# Fitting a minibinder to the strands of a DUF1653 protein

The site on this target, a DUF1653 domain-containing protein from Neisseriaceae, posed a mixed chemical problem. Its strands carried aromatic and aliphatic side chains, while nearby loops carried charges. A binder had to cover the oily surface without leaving polar groups cut off from both water and hydrogen-bonding partners.

Target sequence: MSSNETSKPTEGFYIEASFDRIIAKEKKDREGNTYKAYYVGVIVRTEEATSLYQLKTKSPELYTKYKSGDPLRVRVMPRAFKDFLYFTIVE

Starting minibinder, 89 residues: QNYNVIILYFYLPGNPKRKLRLRIEKPPGKPLKVKPKEKLDPDDALAMIKYLKKMLKDNDDDDDLKKTLRIMLRVFMKIYRQLLRRRRQ

Co-folded model of the target and the binder:
């Protein structure tokens, strides 16, 4: 059964934010090989704070259509590293 | 502030008007915290559990993500068990 018809959302966790920019970072794996990791930079404003998050993506081309400030709702999974909250986009 | 707090929305399959808010928080020096902002029924908790288990299977090679998934799964398994106790009363 198709879950993508009309306004039926795919199940999952979502962030609602403002698009900022696409970020590419060069990284190294355990063996020293370089690779690029891509992120969607977003701004989340609440009554308590304005926060910047980088949402890791395997498919940055899906986000080239956005301009800074555009509203964005994306499916994510949260993760923690040290004292920081990170997110991976689930495409 | 020095730590991040965010509201995530969980959309339930088959009911596009029902979404659940989760407060996700990473306090300095403490584990990730996950707290639902709404009262859940057992079906809501079960849907989240099923989704988290699927994500664990689909991301078996990502140890850091699996840590987060396990924390969230523990939270919703506890909620589910509590809701089942209340339903039996």

All structures here, like all gains, losses and ties in binding, were computed rather than measured.

At the start, binder residues L8, F10, L22, Y51, L52 and M72 gathered around target F13. The binder's first strand met target Y53, L85 and F87, and its helices lay against target M77 and P78. Each round mutated the best design so far, and only improvements were carried forward.

## Round 1: F10Y and L52Y

For the F10Y/L52Y variant, the predicted strength of binding shrank sharply. Both original residues had rested against target F13, and the variant could not be placed reliably on the target. Added hydroxyls or bulk may have disturbed this nonpolar cluster, though neither mutation was tested alone.

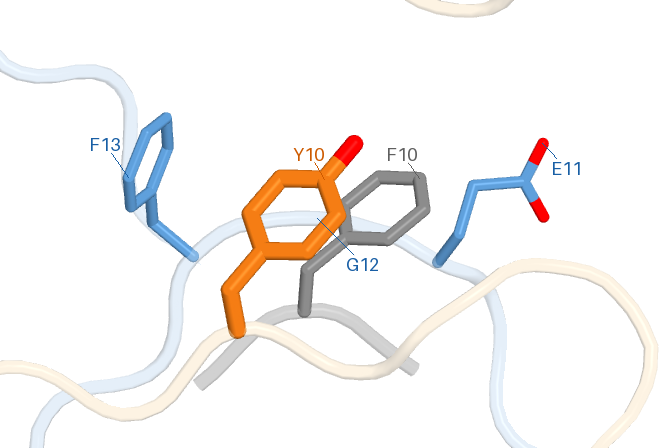
F10Y beside target E11, G12 and F13, with the old side chain gray, the new one orange and target residues blue. Each close-up shows one of several predicted models, with close polar atoms joined by dashes; a bond that most other predictions lack is treated as absent in the text.

## Round 2: Y9F and G29D

The Y9F/G29D mutant was classed as neutral for predicted affinity and was not kept. Binder positions 9 and 29 retained their hydrogen bonds to target Y14 and D83, respectively. These came from the binder's backbone, which probably explained the tolerance, even with D29 bringing a like charge near target D83.

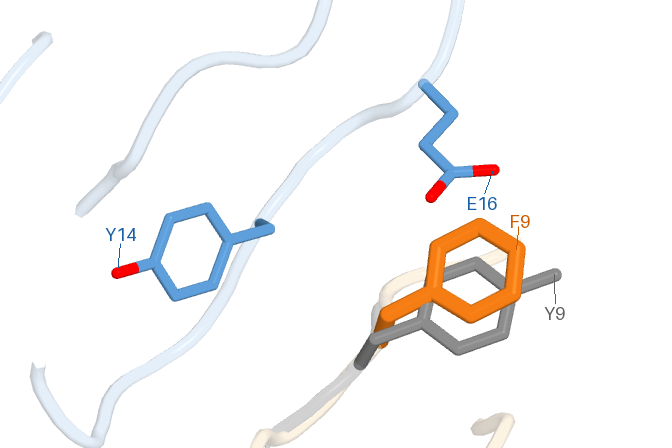
Y9F beside target Y14 and E16.

## Round 3: M72K

The M72K variant was expected to bind far more weakly than the best design so far. M72, on the binder's second helix, had leaned on target F13; with lysine, no dependable binding arrangement emerged. Both side chains are long and flexible, so the likely cost was burying a charge.

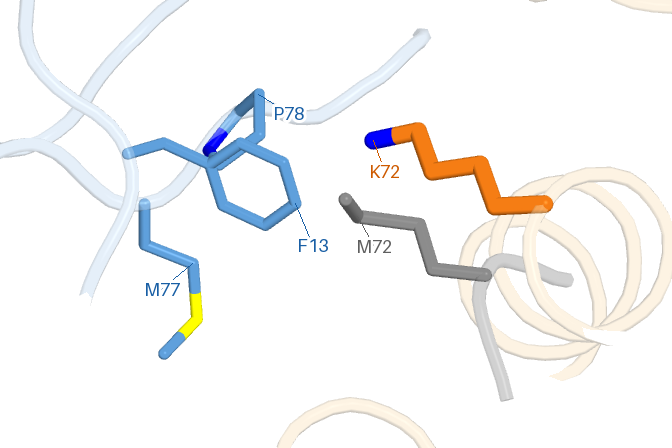
M72K with target F13, M77 and P78.

## Round 4: G14Q and T68A

After G14Q and T68A, predicted affinity held, and neither was retained. Binder loop position 14 made no lasting target contact in either form. On the second helix, T68 had pressed against target P78, whereas alanine only grazed that region, suggesting that the threonine contributed little at this stage.

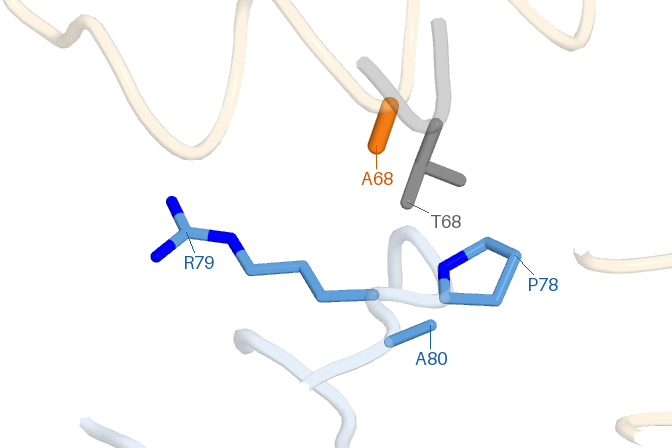
T68A near target P78, R79 and A80.

## Round 5: Y11A

For modelled binding, Y11A was neutral, so tyrosine stayed. This binder loop residue lost its contacts with target P9 and R73, but still touched target Y14 and kept its backbone hydrogen bond with target G12. Binder L8 also reached target V76. The ring appeared dispensable despite its extensive contacts.

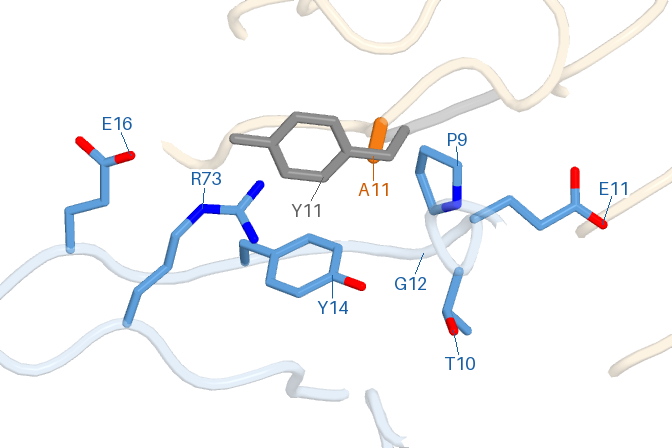
Y11A with target P9, G12, Y14 and R73.

## Round 6: L8E and R23K

For the L8E/R23K variant, computed binding strength shrank. Binder loop residue L8 had nestled among target F13, I15, P78 and F87; glutamate kept only I15 and F87, and the binder's first strand lost contacts too. Second-strand R23 had merely brushed target E48, so a carboxylate in an oily patch was the likelier cause.

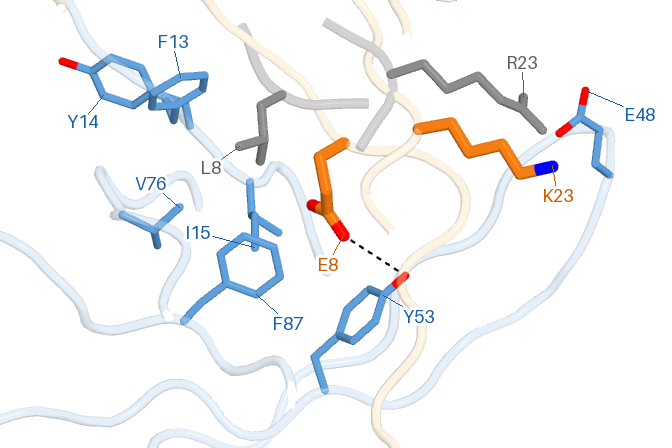
L8E and R23K with target F13, I15, E48 and F87.

## Round 7: L8M and L32M

The L8M/L32M mutant was predicted to be affinity-neutral and was set aside. In the binder's loops, M8 retained target F13, P78 and F87 but lost I15, while M32 settled more fully against target L85. Flexible, nonpolar methionine seemed a fair substitute for leucine.

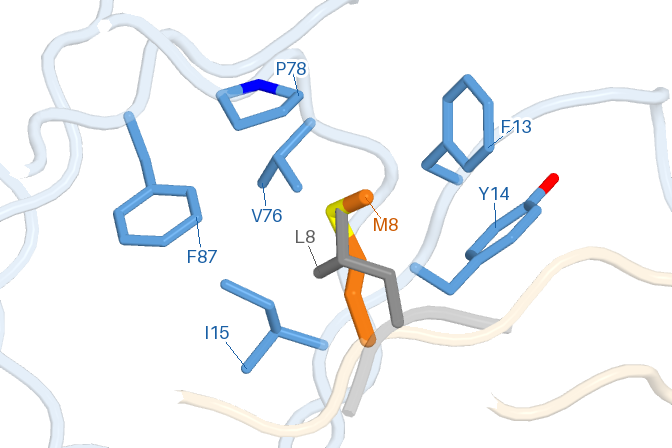
L8M among target F13, I15, P78 and F87.

## Round 8: Y51S

The Y51S variant was expected to bind more tightly, and it became the best design so far. On the binder's first helix, tyrosine had covered target E11, G12 and F13. Serine instead hydrogen-bonded to E11, and binder M55 gained contact with target F13. The small hydroxyl-bearing residue plausibly suited the acidic loop while letting its neighbor approach the ring.

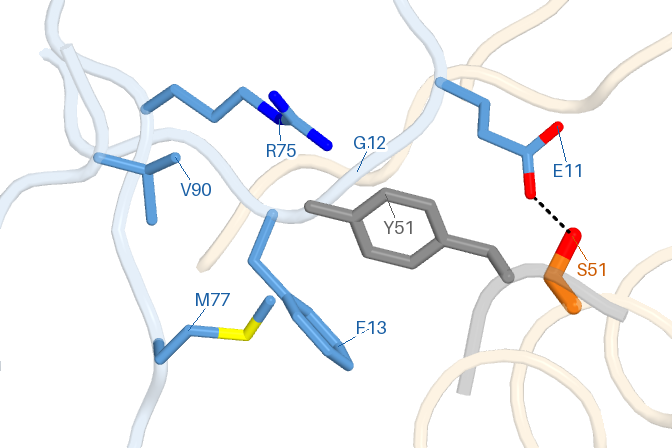
Y51S with target E11, G12 and F13.

## Round 9: L8F and L32R

As a result of L8F and L32R, predicted affinity decreased steeply. Binder F8 touched target F13 and F87 but lost I15 and P78, while R32 only skimmed the target's K82 loop. The binder shifted, losing the hydrogen bond from its G29 to target D83. The rigid ring, the new charge or both could have been responsible.

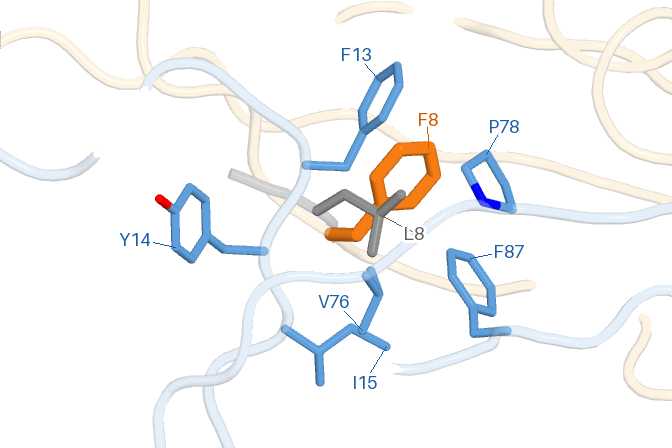
L8F among target F13, I15, P78 and F87.

## Round 10: D64N

For predicted binding, D64N was neutral and was not adopted. On the binder's second helix, aspartate had lightly touched target R79 and F81. Asparagine lay against both and hydrogen-bonded to target A80 and Y86, while binder M55 lost target M77. That loss may have offset the richer local contacts.

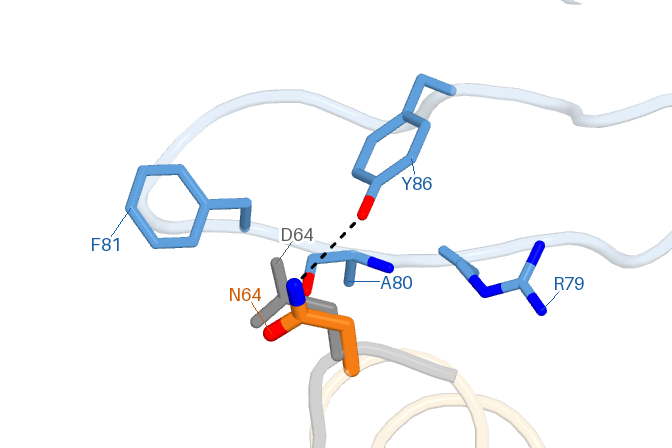
D64N with target R79, A80, F81 and Y86.

## Round 11: L8W and L65A

For the L8W/L65A variant, modelled binding strength grew, and both mutations joined Y51S in the best design so far. Tryptophan left leucine's hydrophobic patch and only grazed target E11 and G12. On the second helix, A65 kept target M77 but lost R79.

The binder repositioned: its N4 replaced V5 in bonding to target Y53, its K67 met target A80, and its T68 hydrogen-bonded to the backbone of target P78. The gain probably came from this new seating, and could not be assigned to either mutation alone.

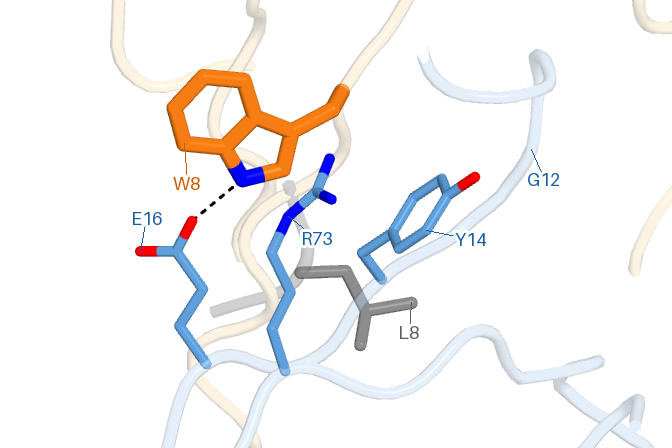
L8W near target G12, Y14, E16 and R73, with the old binder superimposed on the new pose.

## Round 12: Q1F and L69K

The Q1F/L69K mutant was predicted to be strongly affinity-reducing. The binder's first residue lost only a glancing contact with target L85. Second-helix L69, however, had bridged target F13 and M77, and lysine kept only M77 as the binder shifted. Charge beside F13 was again a plausible cause, although Q1F could have contributed.

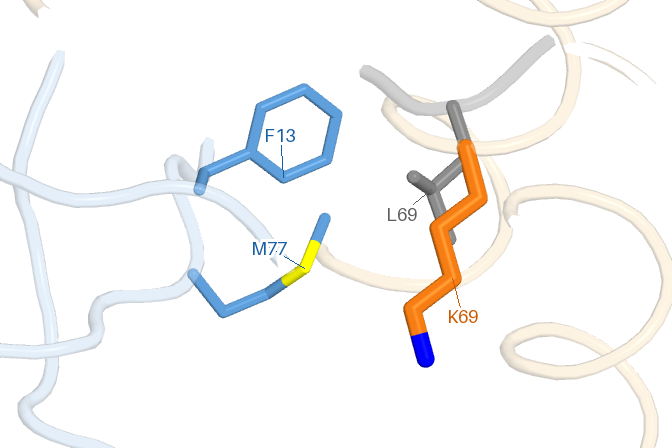
L69K beside target F13 and M77.

## Round 13: I6V and K26R

The I6V/K26R variant was expected to bind more weakly than the best design so far. First-strand V6 gained contact with target Y53 and F87, but second-strand R26 traded lysine's salt bridge with target D83 for a hydrogen bond to its backbone. Binder N4 and G29 also lost their hydrogen bonds to the target. These polar losses may have outweighed the added packing.

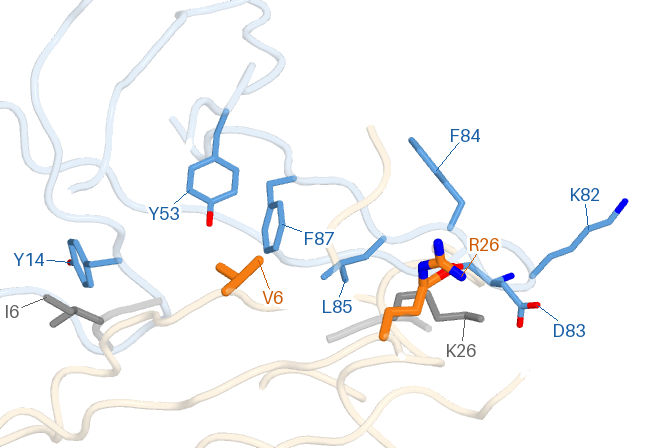
K26R and I6V with target Y53, D83, F84 and F87.

## Round 14: W8L and S51Y

As a result of W8L and S51Y, computed affinity decreased greatly. Both restored residues recovered their starting contacts, including target F13, but the binder moved, separating its M55 from target F13 and its D64 from target R79. Refilling the hydrophobic patch with leucine apparently did not compensate.

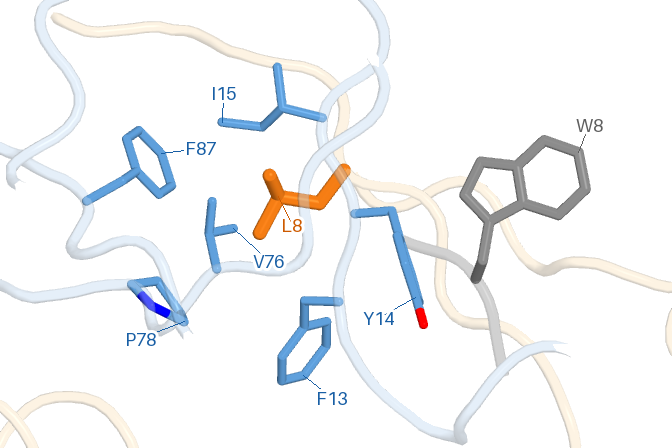
W8L among target F13, I15, P78 and F87, with the old binder superimposed on the new pose.

## Round 15: P28G and D64Y

For predicted binding, P28G with D64Y was highly detrimental. In the reseated binder, D64 had lain along target R79 to F81 and hydrogen-bonded to target A80 and Y86; binder P28 had scarcely reached target D83. The variant's placement was too uncertain to interpret. Tyrosine might have crowded the helix contact, or glycine loosened the loop.

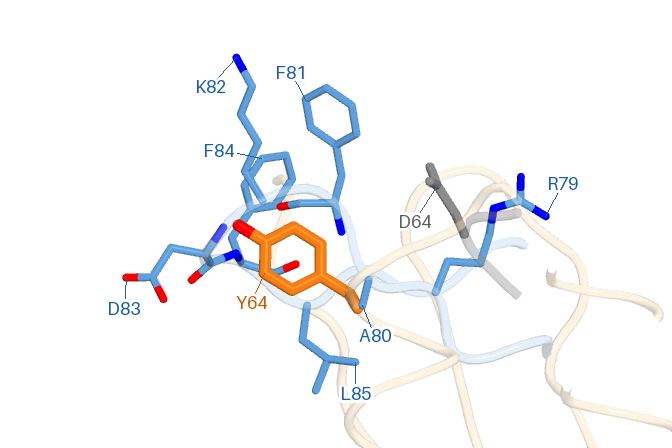
D64Y near target R79, A80 and F81, with the variant superimposed on the earlier design's pose.

## Round 16: N59Y and D64N

For the N59Y/D64N variant, predicted binding strength persisted, and neither mutation was kept. First-helix Y59 made fuller contact with target M77, while binder N4 lost its bond to target Y53. N64 reproduced aspartate's contacts, suggesting that size and hydrogen bonding mattered more there than charge.

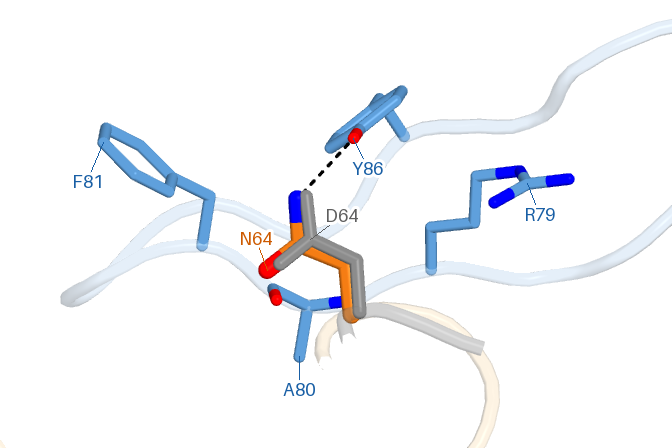
D64N beside target R79, A80, F81 and Y86.

## Round 17: V5A

The V5A mutant was classed as reducing predicted affinity. First-strand V5 had no consistent target contact, and alanine only brushed target Y53, so direct contacts explained little. The binder shifted and its N4 lost the bond to Y53. Valine, which favors strand geometry, may have supported the interface indirectly.

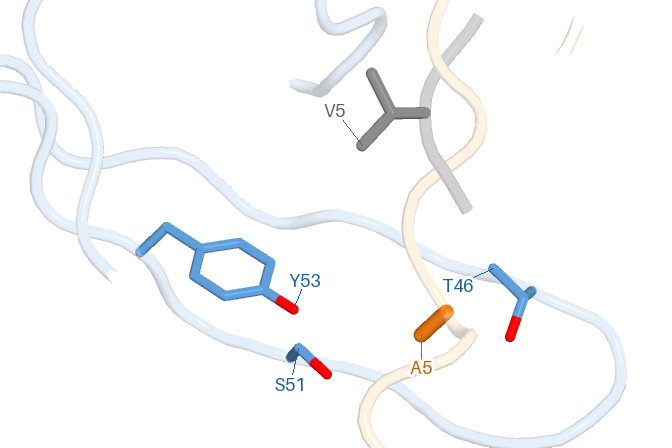
V5A near target T46, S51 and Y53, with the old binder superimposed on the new pose.

## Round 18: Y3A

The Y3A variant was expected to bind more weakly than the best design so far. First-strand Y3 had rested against target Y53, L85 and F87. Alanine offered only a backbone hydrogen bond to Y53, while binder N4 lost its own. A methyl group probably could not replace the ring's broad coverage.

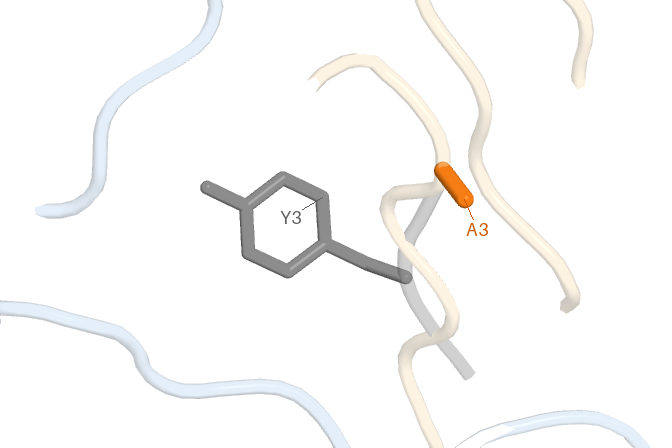
Y3A, with the old binder superimposed on the new pose and no target residue near enough to draw.

## Round 19: S51Y

As a result of S51Y, predicted affinity decreased sharply. Tyrosine again covered target E11, G12 and F13, replacing serine's hydrogen bond. Binder L52 gained target F13, but binder M55 lost it and binder K67 left target A80. This single reversal supported a preference for serine, and meant that the loss in round 14 could not be pinned on W8L.

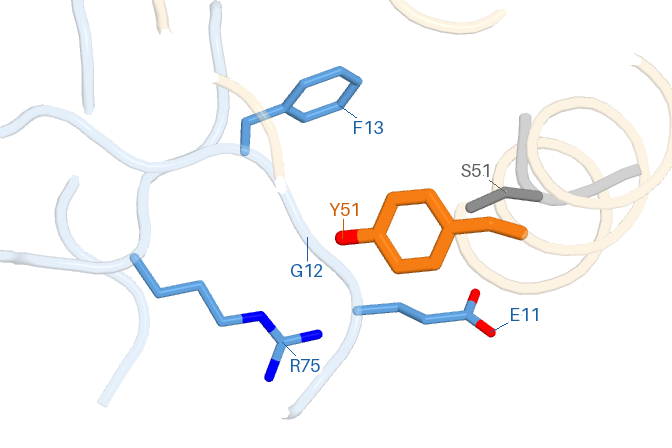
S51Y with target E11, G12, F13 and R75.

## What this target wants from a binder

The overall best design came from round 11 and carried L8W, Y51S and L65A. It was predicted to bind far better than the start, with a confidently modelled interface.

Final sequence: QNYNVIIWYFYLPGNPKRKLRLRIEKPPGKPLKVKPKEKLDPDDALAMIKSLKKMLKDNDDDDDAKKTLRIMLRVFMKIYRQLLRRRRQ

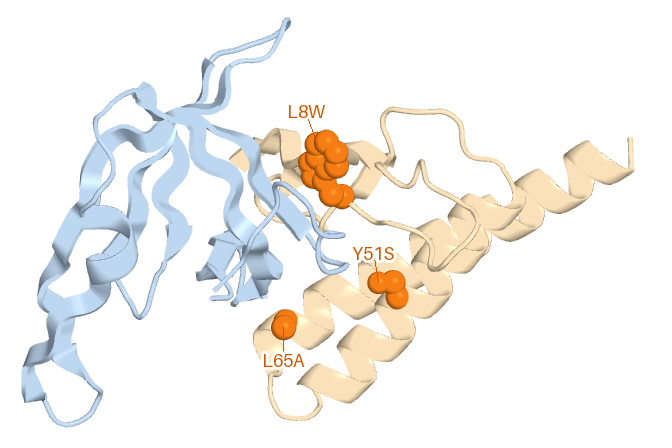
The final complex, with the target pale blue, the binder pale orange and side chains changed from the start as orange spheres.

The predictions favored a nonpolar cover over target F13, M77 and P78, supplied by binder L22, M55, A65, L69 and M72. Beside it, position 51 did better with a small hydrogen-bonding partner for target E11 than with tyrosine. W8 and A65 were favored as a pair, apparently through the seating they produced.

On one flank, the favored design set aromatic Y3 against target Y53, L85 and F87, kept valine at binder position 5, and paired K26 with target D83. On the other, binder D62 formed a salt bridge with target R79, and binder T68 bonded to the target's backbone. Binder position 64 accepted either aspartate or asparagine against target A80 and Y86.

The clearest things to avoid in the binder were lysine at 72, tyrosine at 51 and alanine at 3 or 5. Paired mutations also cast suspicion on charge at 8 or 69, arginine at 26 or 32, and tyrosine at 10, 52 or 64. Overall, the predictions favored side chains that let the whole interface fit, even when the mutated residue itself touched less of the target.